A nanobody against a BLUF domain-containing protein

A surface that mixes hydrocarbon side chains with polar groups poses two demands: a binder must cover the greasy parts closely, yet leave the polar ones with water or a suitable partner. The site studied here, on a BLUF domain-containing protein from Sphingobacteriaceae, was such a surface, assembled from strands, helices and loops. The binder was a nanobody of 113 residues. All structures and binding outcomes described here came from computation, and none was measured.

Target sequence: MYNIIYISTSSQFFDDYTLASILEASRENNKQVNVTGILLYADGTFLQVLEGEKEDVEYIFNKIICDFRHSNIIELVKGPVKNRIFVEWAMGFASANADVLQEFEGYVNPAELRFISDESHTAAMILLQSFVQNNRMN

Starting nanobody: DVQLVESGGGLVQPGGSLRLSCAASESIQSSPPMAWYRQGPGEQRELVAVIINKDFKFYADSVKGRFTISRDNAKNMVYLLMSNLRPEDTAVYYCNRSRRGPWGQGTQVTVSS

The predicted pose of the binder on its target:
């Protein structure tokens, strides 16, 4: 099992409609190669955790590097891990419409992110919770 | 093109300290993420530290608790304060806005007795 955690800068402002489109397309693509994790978006910054077999995670990440919707990609963590944190690929962003968005498969309300795992000491959970807190998504 | 120039490296004894500086040719007042990388002899370039904003910083496990990244947006500067240096910290240190480059010439840090 392998993970990559990165941050990046969005190429433009993304509204809820566009973010929901990203969620739907990315979830299907990542499911086809057994890549799980979470993508967070706040105020022009993405943070993503990718989990899976090394070959599959690297395949998806190579596509992400070439995606014109973001730039300035910095890999924070890369390497083997014992276990997955995420059952499926999900996306989180703060929205006034969070109750409606809960009907979409794979949407995560960032305010509830710390309930995904009861262990907060993994690099992934530390980074995700820090991102949520620093961007006031909760 | 933003040009990034590293400085502040040198020869230091184990346990010593150095402060590296990174000067940007353009304003960084929009506060994009900035990072320090290092490359040891025959090794791949590795991430050392990232600063996203003053309250959100990331450090590689090998340097956590010993290194501090900071920035001064008014001066277009990023810093890496290195303390309690070890021989394994010997490398060329680079700053960058992303992994894609372009890379500067870096600044050599050598830790030896």
């Amino acid at each position: 099992m392998y993970n990559i955690i990165y941050i990046s800068t969005s190429s433009q402002f993304f509204d809820d409609y566009t973010l929901a489109s990203i969620l739907e397309a990315s979830r299907e693509n990542n499911k086809q190669v057994n890549v799980t994790g979470i993508l967070l978006y706040a105020d022009g910054t993405f943070l993503q955790v990718l989990e899976g077999e090394k070959e599959d995670v690297e395949y998806i990440f190579n596509k992400i590097i070439c995606d014109f919707r973001h730039s300035n990609i910095i890999e924070l963590v890369k390497g083997p891990v014992k276990n997955r944190i995420f059952v499926e690929w999900a996306m989180g962003f703060a929205s006034a419409n969070a109750d409606v968005l809960q009907e979409f498969e794979g949407y995560v309300n960032p305010a509830e992110l710390r309930f995904i795992s009861d262990e907060s000491h993994t690099a992934a959970m530390i980074l995700l919770q820090s991102f949520v807190q620093n961007n006031r998504m909760n | 093109d933003v040009q990034l120039v590293e400085s502040g490296g040198g020869l230091v004894q184990p346990g010593g300290s150095l402060r590296l500086s990174c000067a940007a040719s353009e304003s960084i007042q929009s506060s994009p993420p900035m990072a320090w990388y290092r490359q040891g002899p025959g090794e791949q370039r590795e991430l050392v530290a990232v600063i996203i904003n003053k309250d959100f910083k990331f450090y590689a496990d090998s340097v956590k608790g010993r290194f501090t990244i900071s920035r001064d947006n008014a001066k277009n500067m990023v810093y890496l304060l290195m303390s309690n240096l070890r021989p394994e910290d010997t490398a060329v240190y680079y700053c960058n806005r992303s992994r894609r480059g372009p890379w500067g010439q870096g600044t050599q840090v050598t830790v030896s007795s």

Residues are numbered sequentially along each chain, not by an antibody convention. Each variant was made from the working design, the best one up to that point, and compared with it.

S98F, in the nanobody's CDR3, was predicted to be damaging. The small serine had rested against target N72, a polar loop residue. The variant could not be placed reliably on the target, so the idea that a phenyl ring was too bulky or too greasy here remained an inference. The starting design was kept.

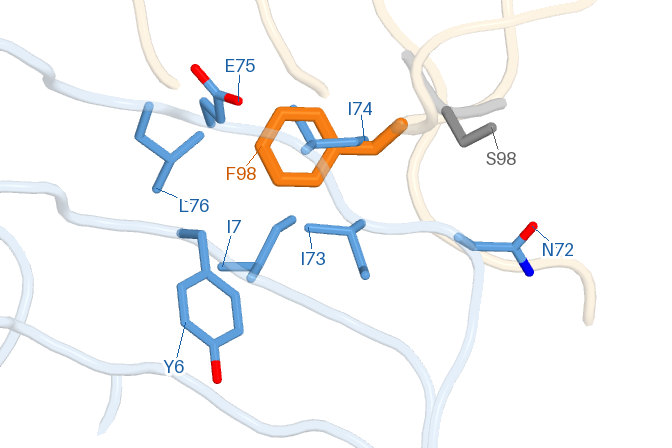
S98F laid onto the earlier pose near target N72, I73 and I74, with the old side chain gray, the new one orange and target residues blue. The close-ups each come from a single predicted structure, whose polar contacts are dashed; a bond that most other predictions lack is treated as absent in the text.

A35N, in CDR1, was predicted to bind more weakly and was dropped. The alanine had only grazed target I74, and the variant's position was uncertain. A larger, polar amide may have been a poor neighbor for that hydrocarbon side chain.

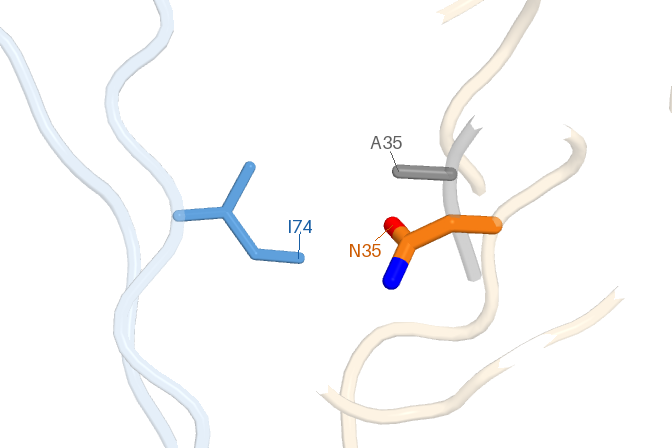
A35N beside target I74.

P33A/D55R/F56L/R99E was predicted to be damaging and was set aside. In the nanobody, P33 had lain against target I7, and F56 against the helical residues L127, S130, F131 and N134. D55 and R99, whose charges were reversed, had brushed target N134 and I73, respectively. No dependable pose emerged, and no single edit could be blamed.

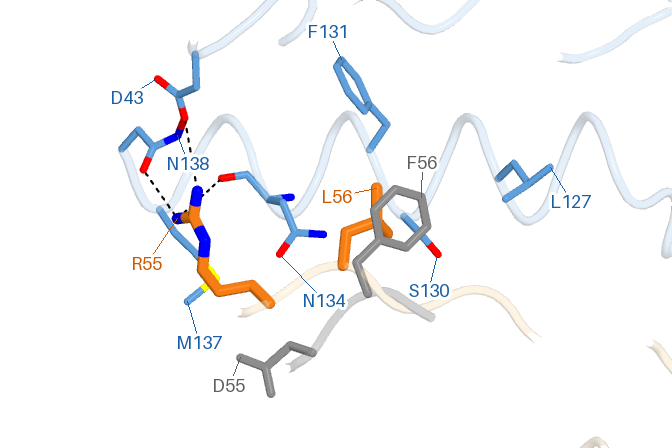
F56L and D55R near target L127, S130, F131 and N134.

R100F was predicted to be advantageous. At this CDR3 position, arginine had leaned on target I65, whereas phenylalanine reached both I65 and I73. An uncharged ring plausibly suited the two isoleucines better, although the nanobody's framework residue L47 lost contact with target I74. This variant became the working design.

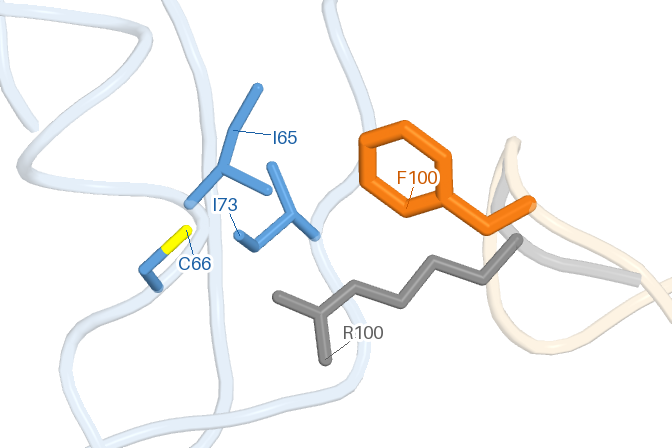
R100F with target I65, C66 and I73.

With F100L, binding was predicted to weaken. The ring's contacts with target I65 and I73 gave way to an unresolved pose. Since leucine is also nonpolar, the result suggested that size or shape mattered as well as greasiness. F100 stayed.

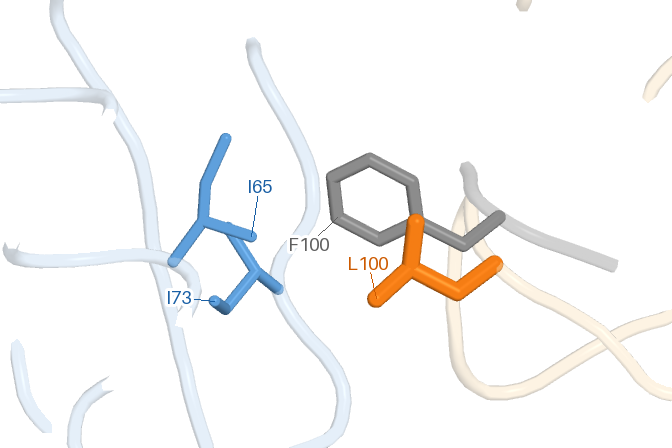
F100L beside target I65 and I73.

F58K, in CDR2, was predicted to be severely damaging and was discarded. The phenylalanine had covered target L76 and V77 on a strand and L127 on a helix. The variant could not be positioned with confidence, but placing a charge among these nonpolar residues would probably carry a heavy cost in lost hydration.

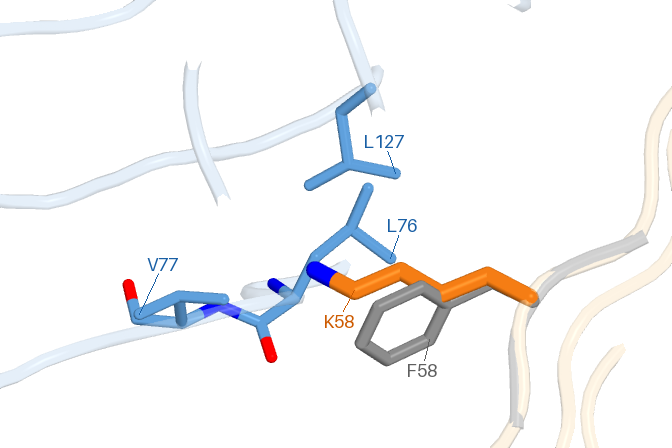
F58K laid onto the earlier pose, with target L76, V77 and L127.

F100I was predicted to bind more weakly, so phenylalanine was retained. No trustworthy pose showed how isoleucine would meet target I65 and I73. Taken with the leucine result, this suggested that a broad, flat ring spanned the pair better than a branched aliphatic chain.

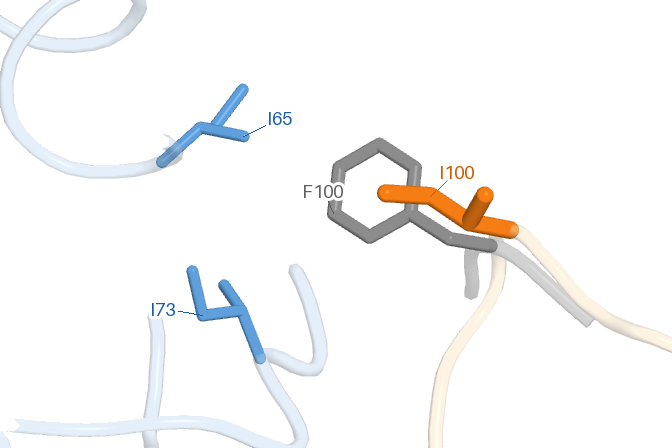
F100I beside target I65 and I73.

For F56M, in CDR2, the prediction was tighter binding. In the working design, F56 had touched target S130, F131 and N134. Methionine kept these contacts, reached L127, and made a hydrogen bond to N134 through its backbone. Elsewhere, nanobody N53 gained hydrogen bonds to target T45 and N135, and L47 returned to target I74. The flexible side chain may have let the loop settle more closely against the helix. The edit was carried forward.

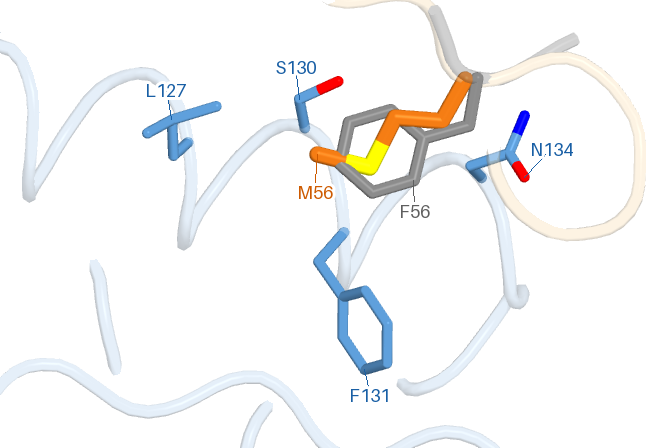
F56M against target L127, S130, F131 and N134.

S98D was predicted to be tolerated, leaving binding about the same. Aspartate kept serine's contact with target N72 and added a hydrogen bond to its backbone. That bond may only have repaid the cost of drawing a carboxylate away from water. The working design kept S98.

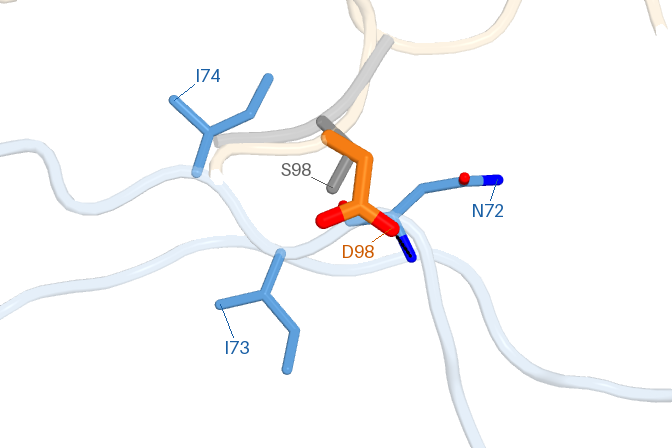
S98D near target N72, I73 and I74.

R99V, in CDR3, was predicted to bind much more weakly and was not adopted. The arginine had made a backbone-to-backbone hydrogen bond with target I73, and the variant had no clear pose. Valine retains the same backbone groups, so the contact alone did not explain the loss. Removing the long, positive side chain near target E75 may have contributed.

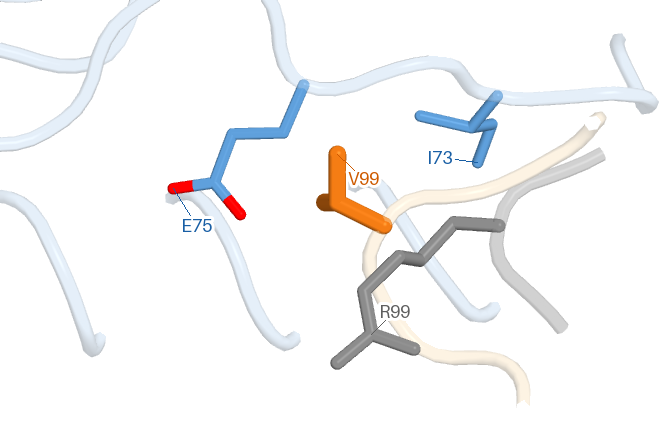
R99V with target I73 and E75.

P33A/N53G/K57T/F58I was predicted to be highly damaging and was dropped. It altered the nanobody's proline against target I7, its amide bonded to T45 and N135, and its ring over L76, V77 and L127. Only K57 had lacked a steady partner. With the pose uncertain and several contacts disturbed together, the loss could not be apportioned.

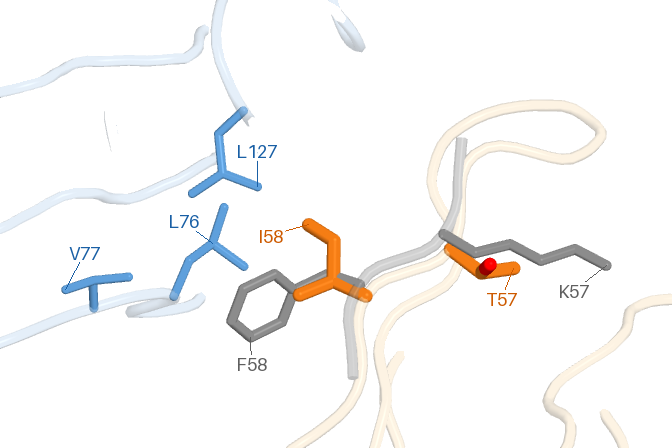
F58I and K57T near target L76, V77 and L127.

Much weaker binding was predicted for A35D/N53I/M56S/F100M, which was discarded. It put a charge where nanobody A35 had met target I74, removed the hydrogen-bonding amide of N53, shortened M56 against the helix, and replaced the ring on target I65 and I73. Any of these could have hurt, and no reliable pose was available to help distinguish them.

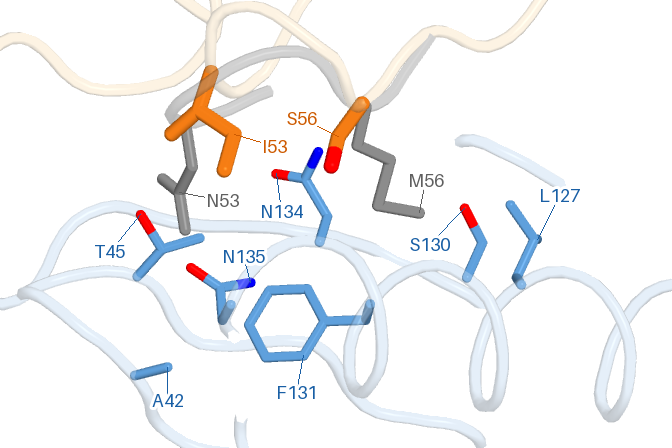
M56S and N53I laid onto the earlier pose, near target T45, L127, F131, N134 and N135.

S31D/P32R/K57T/R97K was predicted to bind more tightly. In CDR1, neither S31 nor P32 had held a steady contact. Now R32 lay against target T9 and G44 and hydrogen-bonded to the backbone of D43 and G44, while D31 lightly touched D43 and T45. Nanobody T57 remained without a partner, and K97 met target N72 as arginine had. Nanobody N53 lost its bond to target T45, and K54 was no longer close to the like charge of target R136. Arginine's reach and hydrogen-bond donors offered a plausible explanation, but no edit was isolated. All four entered the working design.

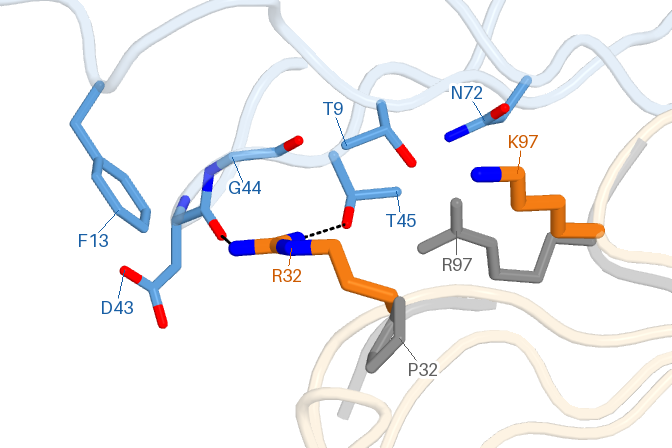
P32R and R97K with target T9, D43, G44, T45 and N72.

N53Y/D55Q/F58I/R99K was predicted to be strongly damaging. Nanobody Y53 hydrogen-bonded to target T45 as well as N135 and lay against F131 and N135, while Q55, like the aspartate, only skimmed N134. K99 preserved arginine's backbone bond to target I73 and its salt bridge with E75, without sitting close to the positive K78. However, I58 no longer reached target V77, nanobody R32 left T9, and M56 left L127. The lost packing may have outweighed the new polar contact, though the cause was not isolated. The working design stood.

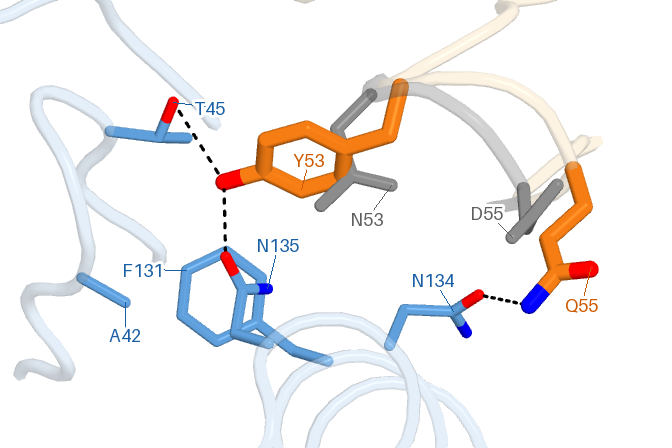
N53Y and D55Q near target T45, F131, N134 and N135.

P33A alone was predicted to bind far more weakly, so proline stayed. It had rested on target I7, whereas alanine made only glancing contact with I74. Nanobody M56 also lost target L127, and a new salt bridge from R32 to target D43 did not compensate. The proline ring probably supplied both packing and a restraint on the shape of CDR1. This edit may also have contributed to the earlier losses in variants that contained it.

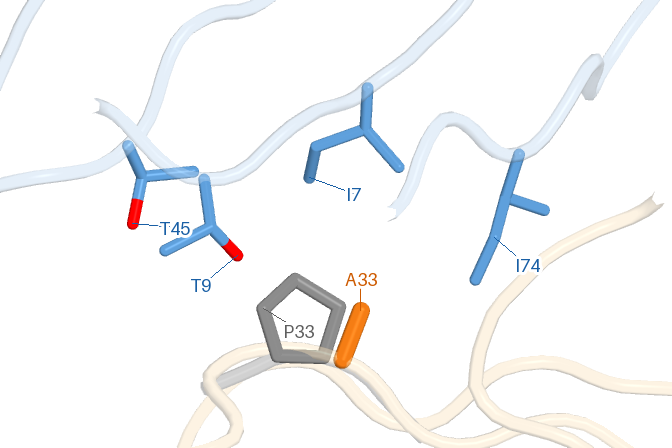
P33A with target I7, T9, T45 and I74.

I52D/D55E/F58L/F100L was predicted to be very damaging and was not kept. It introduced a charge where nanobody I52 had met target I7, lengthened the acid near N134, and removed the rings that had covered L76, V77 and L127, and I65 and I73. The pose was undetermined. F100L had been unfavorable alone, but the contributions of the other edits were unknown.

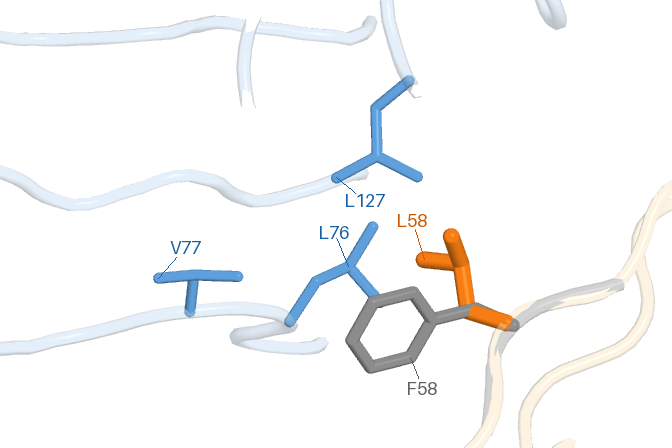
F58L laid onto the earlier pose, with target L76, V77 and L127.

The best design overall carried S31D/P32R/F56M/K57T/R97K/R100F. It was predicted to bind far more tightly than the starting nanobody, and its modelled interface was of moderate confidence.

Final nanobody: DVQLVESGGGLVQPGGSLRLSCAASESIQSDRPMAWYRQGPGEQRELVAVIINKDMTFYADSVKGRFTISRDNAKNMVYLLMSNLRPEDTAVYYCNKSRFGPWGQGTQVTVSS

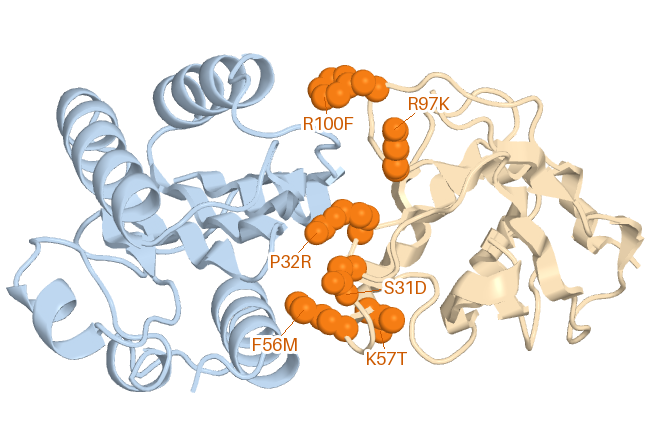
The final complex, with the target pale blue, the nanobody pale orange and side chains that differ from the start shown as orange spheres.

On this target, the predictions favored close nonpolar packing bordered by polar contacts. They preferred proline at nanobody position 33 against target I7, flexible methionine at 56 along the helix from L127 to N134, and phenylalanine both at 58, over L76, V77 and L127, and at 100, across I65 and I73. Nanobody L47 and V50 covered target I74 and L76, and I52 met I7, although none of these was varied alone.

Around that core, the favored design placed arginine at 99 near target E75, asparagine at 53 toward N135, and a small polar residue at 98 beside N72. Arginine at 32 engaged the backbone of target D43 and G44, with support only from a combined variant. The predictions argued against alanine at 33, asparagine at 35, a charge like lysine's at 58, a bulky ring at 98, valine at 99 and branched aliphatic chains at 100. They also cautioned against counting on an added hydrogen bond or salt bridge to make up for lost packing.